# Mutating a minibinder against a Bacteroides protein

The target is a pyridoxamine 5'-phosphate oxidase-like domain-containing protein from Bacteroides reticulotermitis.

Target sequence: MDSKKIFEKVMKESTQIALASLSTSDEVMKPNVRLMCFYYDFTTKKIYFCTFQNSPKMAEFEKNERVAFTTCPIEEHLAVRVEDAIIQRSSKSAMEVLEEISKKISMFDDIKSGDISNIIPYEISFDKIHLHAEHNYVVDLENS

Starting binder: SPMEKLIAELRELIKEFKKEFLDHDFDEKLVESQVSAVAKKAAKLDTPEKQRSYARFGAYHIALMA

A model of the two together, with the target as the first chain:
Amino acid sequence: MDSKKIFEKVMKESTQIALASLSTSDEVMKPNVRLMCFYYDFTTKKIYFCTFQNSPKMAEFEKNERVAFTTCPIEEHLAVRVEDAIIQRSSKSAMEVLEEISKKISMFDDIKSGDISNIIPYEISFDKIHLHAEHNYVVDLENS
Amino acid sequence: SPMEKLIAELRELIKEFKKEFLDHDFDEKLVESQVSAVAKKAAKLDTPEKQRSYARFGAYHIALMA
Repeated sequence: MDSKKIFEKVMKESTQIALASLSTSDEVMKPNVRLMCFYYDFTTKKIYFCTFQNSPKMAEFEKNERVAFTTCPIEEHLAVRVEDAIIQRSSKSAMEVLEEISKKISMFDDIKSGDISNIIPYEISFDKIHLHAEHNYVVDLENS
Repeated sequence: SPMEKLIAELRELIKEFKKEFLDHDFDEKLVESQVSAVAKKAAKLDTPEKQRSYARFGAYHIALMA
């Protein structure tokens, strides 16, 4: 199976990323990591997720835009890892992002049916990925 | 009421998950409508075990976003 098809399979089927960010407190910079439910848009080539307003994670993202992540593995071993990515508030609406996630995670049908005025969408952009599969691949998304 | 019991369980479960995620503060008022939506769906399930399982699943996802 070629690396492009494996990448597409992982991004379509995986439901969560482990997202690493930098937390700064009292001039001490620390890594932080958390799970986020997401979807990947094959047209924009970005990952999207939502958080509630006033979440402490928003302050981390807005203070330091550099993040890294791995998808949680599918089929016990298939994963995508990104070492250098940029996170920012998304221009997509919260409903648009929640709708796409709900296609993969049915609980988001309930989440999107509530008051979404306090749900904030984020996007993650990147151009290089490490595909973990039967063979390890490095893929440049700008040429694919 | 059964609905009020499910809502109370969801609130407690969200707090437990936030504690497991290592002490993440969140604004309880901002998630209340999602708590109500999950409780409404859970109440329609046909056994208490399914209702509790669904409530736990909902609390987990709300806590991840909070």

All structures and effects on binding here are computed estimates, untested by experiment.

## Mutant 1: S33→G/F57→R/A66→L

Binder S33 hydrogen-bonds to the backbone of target D115, and binder F57 rests on target M107. The backbone of binder A66 bonds to target S55 and K57. Can you predict how these mutations affect complex formation?

Result: Complex formation is predicted to be disfavoured, so the starting design stays. L66 reaches target F52, but G33 and R57 hardly meet the target, which probably outweighs that gain.

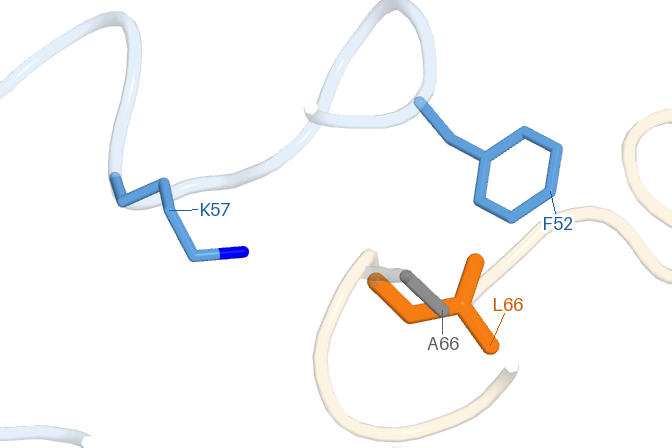
A66→L beside target F52 and K57, with the old side chain gray, the new one orange and target residues blue. The close-ups each come from a single predicted structure, whose polar contacts are dashed; the text follows the consensus of the predictions, so the two can differ.

## Mutant 2: H24→F/S33→A/V38→F

H24 touches target P56, S33 lies against target G114 and D115, and V38 grazes target M107 and D110. Would these mutations disrupt binding?

Result: Yes, predicted binding is severely disrupted. The mutant has no reliable placement on the target, so contacts cannot explain why, although alanine lacks serine's hydrogen-bonding hydroxyl.

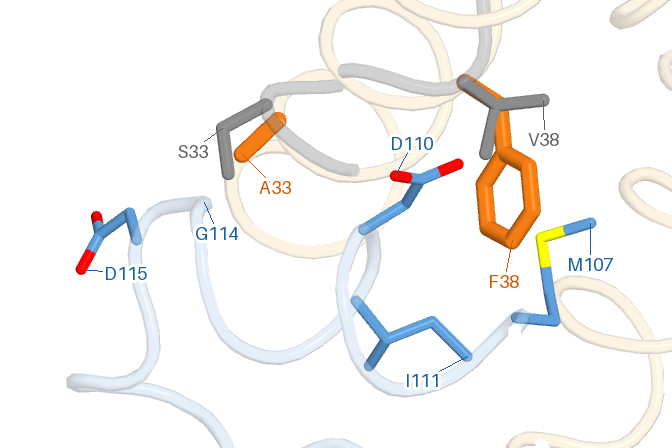
S33→A/V38→F laid onto the earlier pose, near target M107, D110, G114 and D115.

## Mutant 3: L30→F/V38→G/A66→K

In binder helix 2, L30 contacts target Q53 and N118, while V38 skims target M107. The terminal A66 bonds to target S55 and K57. How do these mutations affect recognition of the target?

Result: Recognition is predicted to suffer badly, and no dependable complex emerges. Glycine may weaken the helix, or the new lysine may be repelled by target K57.

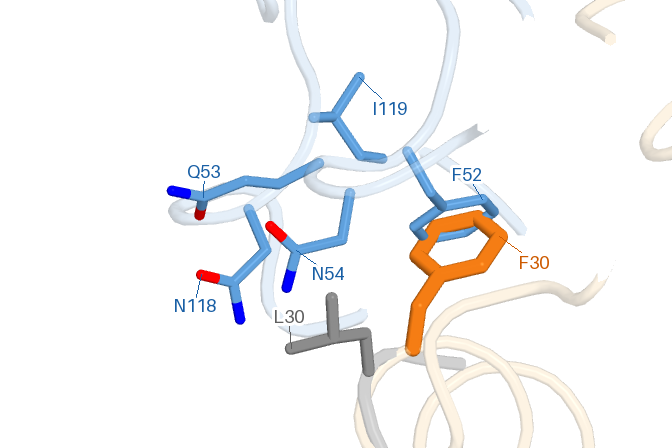
L30→F laid onto the earlier pose, near target Q53, N54 and N118.

## Mutant 4: S33→N/I62→M/A66→L

S33 bonds to target D115, I62 only brushes target F52, and A66 bonds to target S55 and K57. What is the expected binding outcome?

Result: Binding is expected to be greatly diminished. M62 meets target F52, and L66 settles among target C50, F52, F108 and I111. However, binder Y60, L64 and M65 lose target Q16, L35 and C50, respectively. Leucine seems to compete for the pocket that M65 occupied, displacing the end of helix 3.

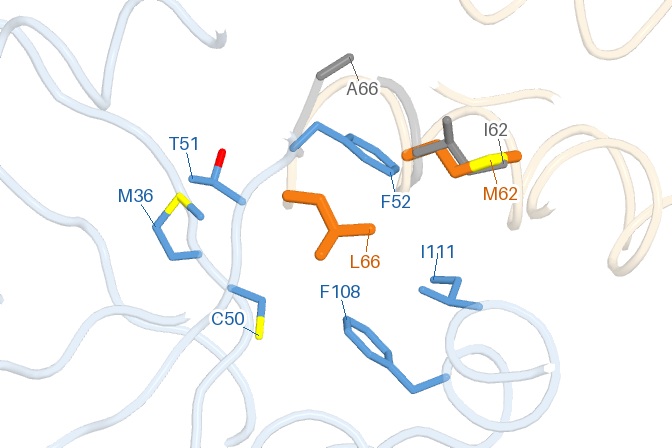
I62→M/A66→L near target C50, F52, F108 and I111, with the old binder laid onto the new pose.

## Mutant 5: V38→Q/Y54→W/H61→F

V38 lightly touches target M107. In helix 3, Y54 contacts target M107 and hydrogen-bonds to target D110, while H61 sits against target I105 and M107. Is this an upgrade over the best design so far?

Result: No, it is a large predicted downgrade, with no trustworthy pose to inspect. Losing the Y54 hydroxyl may contribute, but its effect cannot be separated from the others.

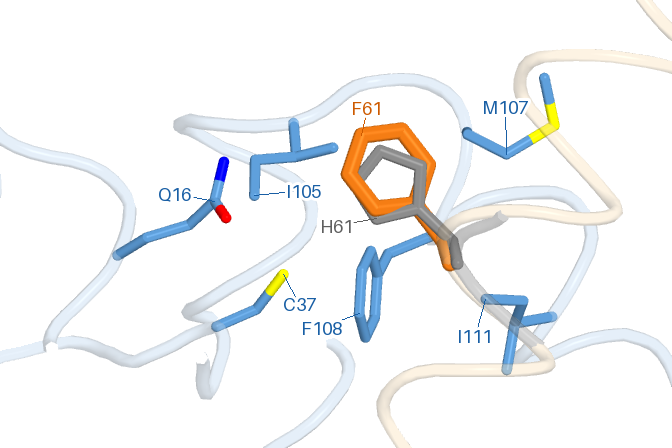
H61→F near target C37, I105, M107 and F108.

## Mutant 6: K41→N/F57→E/G58→S

K41 forms a salt bridge with target D110. F57 leans on target M107, which binder G58 scarcely reaches. Does this mutant bind less well than the best design so far?

Result: Yes, it is predicted to bind less well. E57 and S58 both contact target M107, while N41 hydrogen-bonds to target D110. Trading a charge pair for a neutral bond is one possible cost.

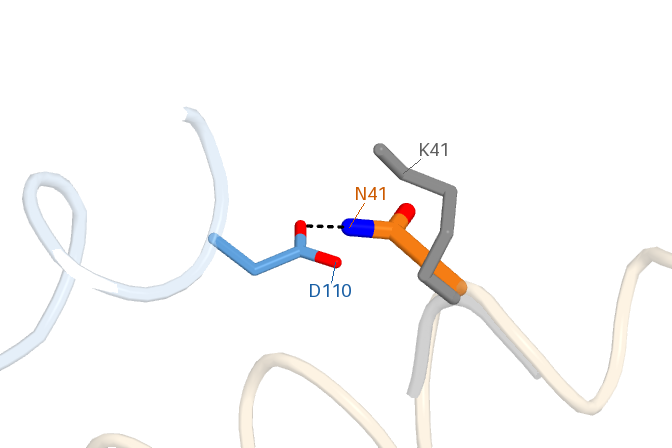
K41→N beside target D110.

## Mutant 7: E20→Q/F26→Y/H61→Y

E20 in helix 1 and F26 in a loop make no lasting target contact. H61 touches target I105 and M107. What do you predict for complex formation?

Result: Complex formation is predicted to be favoured, and all three mutations are carried forward. Y61 keeps the histidine's partners and adds target C37 and F108. Binder I62 gains target I111, while binder F57 loosens from target M107. The larger ring plausibly fills this hydrophobic patch better, though Y61 is not tested alone.

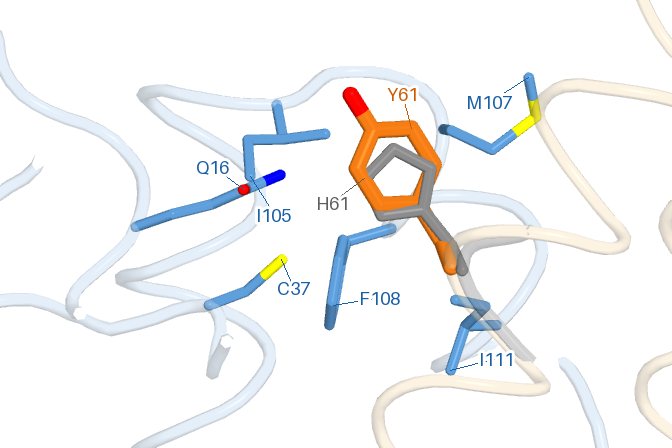
H61→Y near target C37, I105, M107 and F108.

## Mutant 8: V31→N/S33→A/A66→K

V31 rests against target F52, S33 bonds to target D115, and A66 bonds to target S55 and K57. Would these mutations disrupt binding?

Result: Yes, modelled binding is far poorer, and the pose is too uncertain to interpret. A polar asparagine may suit target F52 poorly. S33→A and A66→K also each appeared in an earlier large loss.

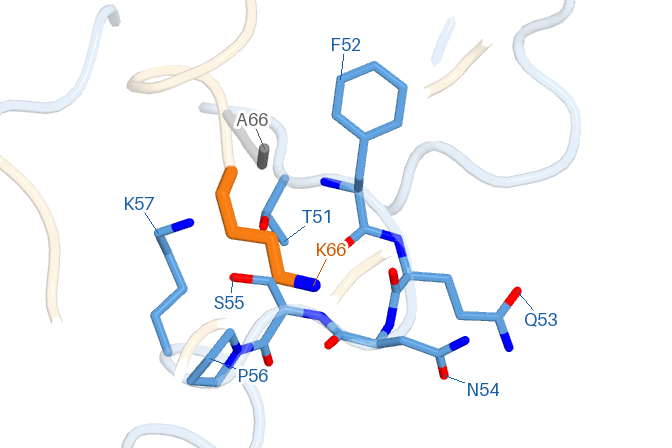
A66→K laid onto the earlier pose, near target F52, S55 and K57.

## Mutant 9: Y54→G/Y61→L/A66→D

Y54 engages target M107 and D110, Y61 covers the patch around target F108, and A66 bonds to target S55 and K57. What happens to recognition?

Result: Predicted recognition suffers greatly, leaving no credible bound arrangement. Removing both aromatic rings probably strips away much of the binding surface of helix 3.

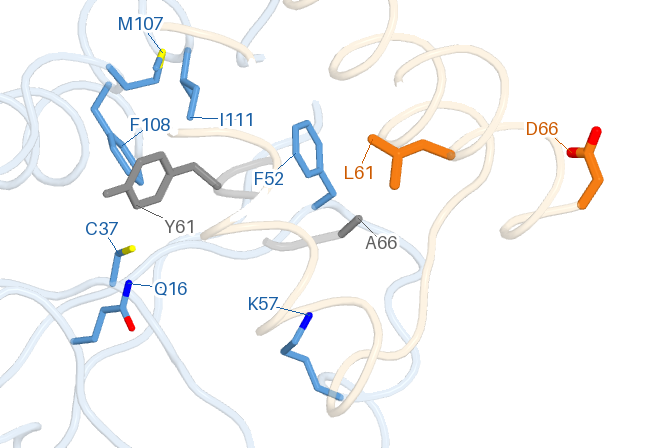
Y61→L/A66→D laid onto the earlier pose, near target C37, F52, K57 and F108.

## Mutant 10: K41→R/G58→A/A66→L

K41 now touches target D110 without a salt bridge. G58 grazes target M107, and A66 bonds to target S55 and K57. What binding outcome would you expect?

Result: Binding is expected to diminish, although R41 forms a salt bridge with target D110 and A58 meets target M107. L66 again enters the pocket at target C50, F52, F108 and I111, and binder D23 and D27 lose their links to target R34 and N54, respectively. The rearrangement may cost more than it gains.

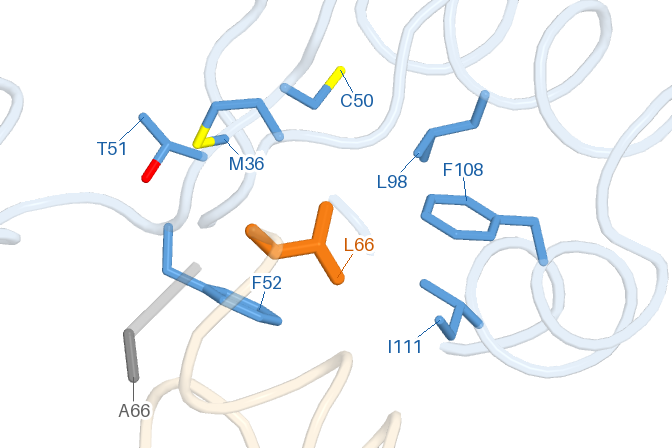
A66→L near target C50, F52, F108 and I111, with the old binder laid onto the new pose.

## Mutant 11: D25→Y/Y61→F/A66→V

Loop residue D25 brushes target P56, and Y61 contacts target C37, I105, M107 and F108. A66 bonds to target S55 and K57. Is this an upgrade?

Result: No, it is a steep predicted downgrade. F61 keeps the tyrosine's partners, Y25 spreads over target N54 to P56, and V66 meets target F52. Hydrogen bonds from binder D27 to target N54 and binder M65 to target K57 disappear, but the contacts do not clearly explain so large a drop.

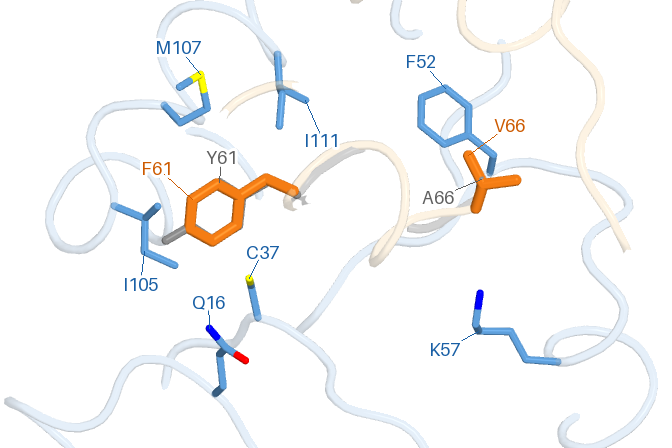
Y61→F/A66→V near target C37, F52, K57 and M107.

## Mutant 12: K41→T/F57→E/L64→I

K41 touches target D110, F57 now only skims target M107, and L64 lies on target L35. Does this mutant bind less well than the best design so far?

Result: No, it is predicted to bind better, and all three mutations are kept. I64 spans target L35, M36 and C37, T41 hydrogen-bonds to target D110, and E57 contacts target M107. Isoleucine's branching may fit that target strand better. F57→E also appeared in the weaker mutant 6, so its own contribution is unclear.

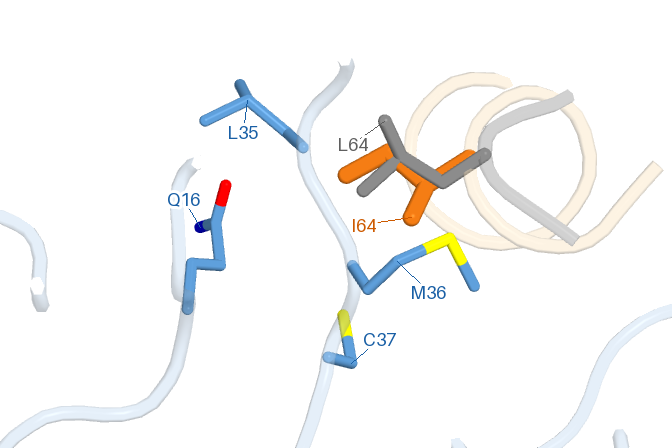
L64→I beside target L35, M36 and C37.

## Mutant 13: F21→L/L22→A/L30→E

F21 and L22 have no persistent target partners, whereas L30 lies against target Q53, N54 and N118. Can you predict the effect on complex formation?

Result: Complex formation is predicted to be disfavoured. E30 hydrogen-bonds to target N54 and N118 but gives up leucine's packing, and binder D27 loses its bond to target N54. Packing may matter more here, though the other mutations could also unsettle the binder's fold.

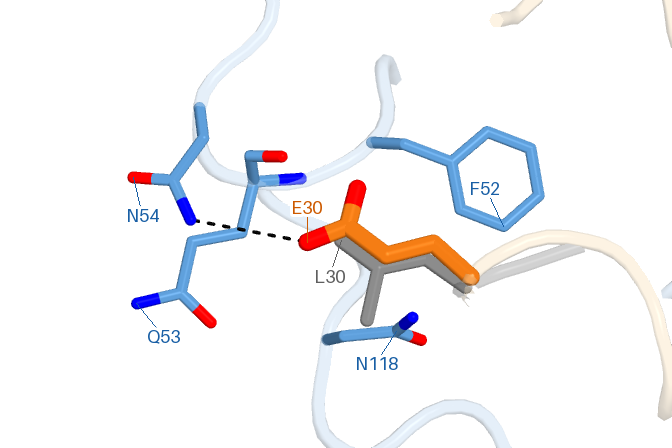
L30→E near target Q53, N54 and N118.

## Mutant 14: L30→Y/S33→F/M65→F

L30 contacts target Q53, N54 and N118, and S33 bonds to target D115. M65 fills the pocket of target C50, F52, F108, I111 and I119. Would these mutations disrupt binding?

Result: Yes, predicted binding falls sharply. F65 stays in the pocket and even reaches target L98, but loses the backbone-to-backbone bond with target F52. F33 makes no hydrogen bond to target D115, and binder I64 leaves target C37. The bulky rings may prevent close seating.

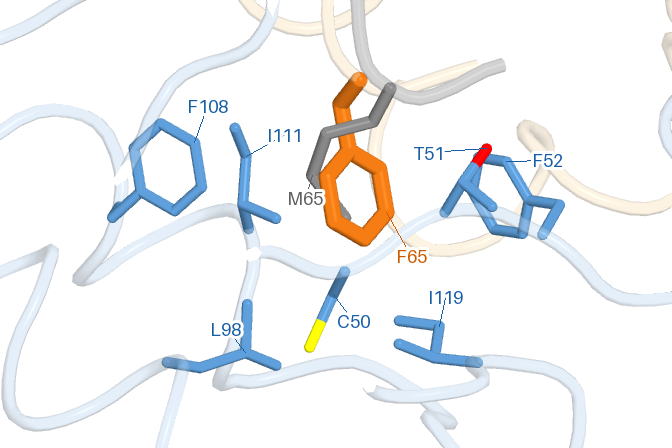
M65→F among target C50, F52, L98, F108 and I111.

## Mutant 15: A37→P/V38→L/M65→K

In helix 2, A37 touches target D110 and V38 now rests on target M107. M65 occupies the target's hydrophobic pocket. How does recognition change?

Result: Recognition is predicted to suffer heavily. P37 and L38 keep their partners, but K65 loses target F108, I111 and I119. A charged amine probably suits this pocket poorly, and proline may distort the helix.

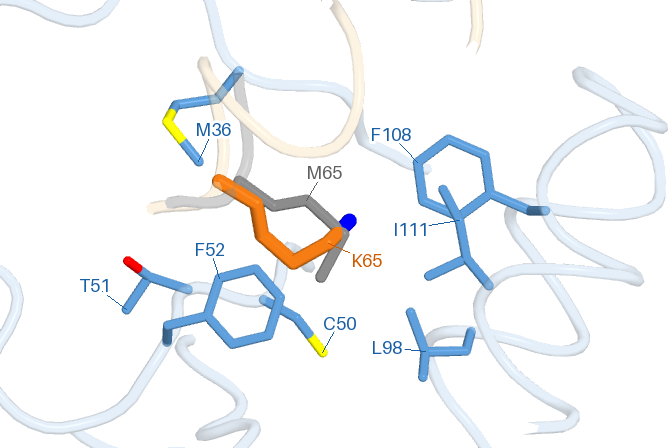
M65→K near target C50, F52, F108 and I111.

## Mutant 16: V31→A/E57→D/I64→F

V31 contacts target F52, E57 meets target M107, and I64 spans target L35 to C37. What is the expected binding outcome?

Result: Weaker binding is expected. A31 still touches target F52, but the shorter D57 hardly reaches target M107, and F64 loses target M36. A poorer fit along helix 3 is a plausible cause.

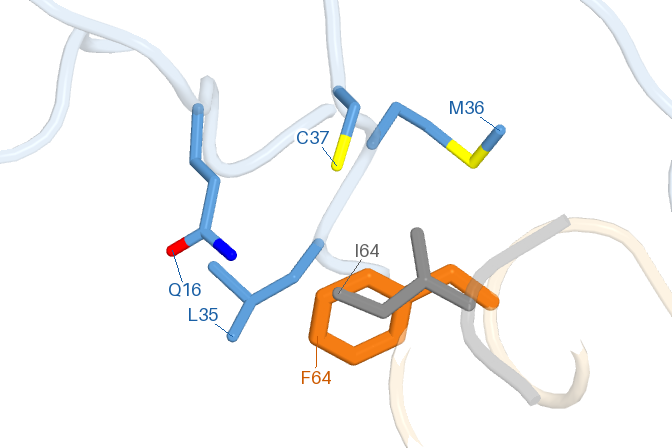
I64→F beside target L35, M36 and C37.

## Mutant 17: V38→A/I64→M/A66→V

V38 sits on target M107, I64 lies along target L35 to C37, and the A66 backbone bonds to target K57. Is this an upgrade?

Result: No, it is a predicted downgrade. M64 keeps the strand contacts and V66 adds target F52, but A38 loses target M107. Binder D25 and D27 also release target P56 and N54, suggesting a looser hold by both helix 2 and the preceding loop.

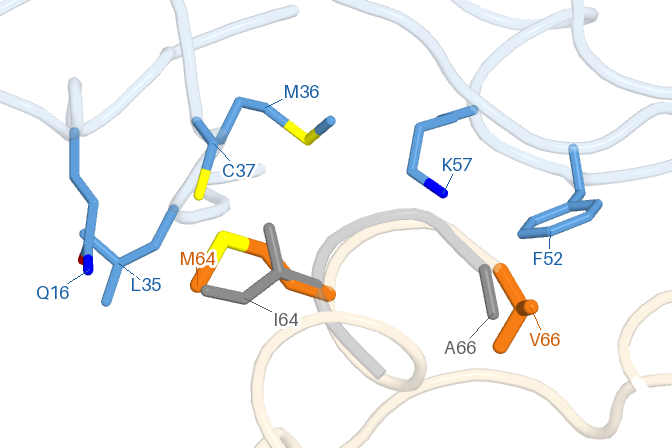
I64→M/A66→V near target L35, M36, C37, F52 and K57.

## The final design

The best design is mutant 12, which carries E20→Q/F26→Y/K41→T/F57→E/H61→Y/L64→I and is predicted to bind far better than the start.

Final binder: SPMEKLIAELRELIKEFKKQFLDHDYDEKLVESQVSAVAKTAAKLDTPEKQRSYAREGAYYIAIMA

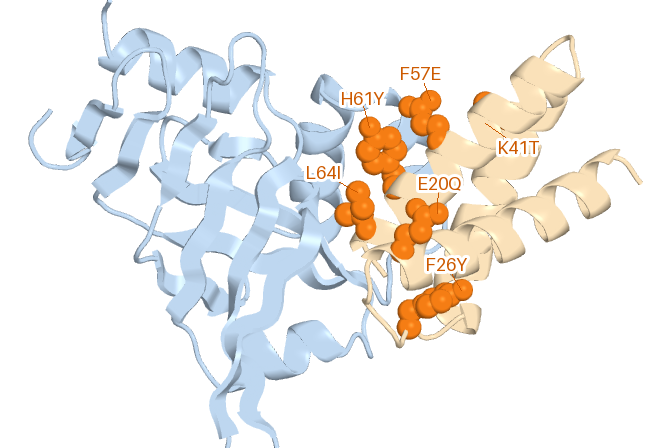
The final complex, with the target pale blue, the binder pale orange and side chains that differ from the start as orange spheres.

## What this target wants from a binder

Because the mutations come in groups, preferences at single positions are inferences. On binder helix 3, the predictions favour methionine at 65 in the hydrophobic pocket around target F52 and F108, tyrosine at 61 against target C37, I105, M107 and F108, and isoleucine at 64 along target L35 to C37. Binder Y54 and Y60 add hydrogen bonds to target D110 and Q16.

On helix 2, they favour aliphatic side chains at 30, 31 and 38, together with polar ones that can hydrogen-bond: S33 and Q34 to the target backbone, and T41 to target D110.

The predictions argue against charge or an aromatic ring at binder position 65, glycine or proline in the contacting helices, and replacing S33. Every mutant that enlarges binder A66 also fares worse. Extra contacts seem to help little when they come at the expense of the packing and hydrogen bonds already in place.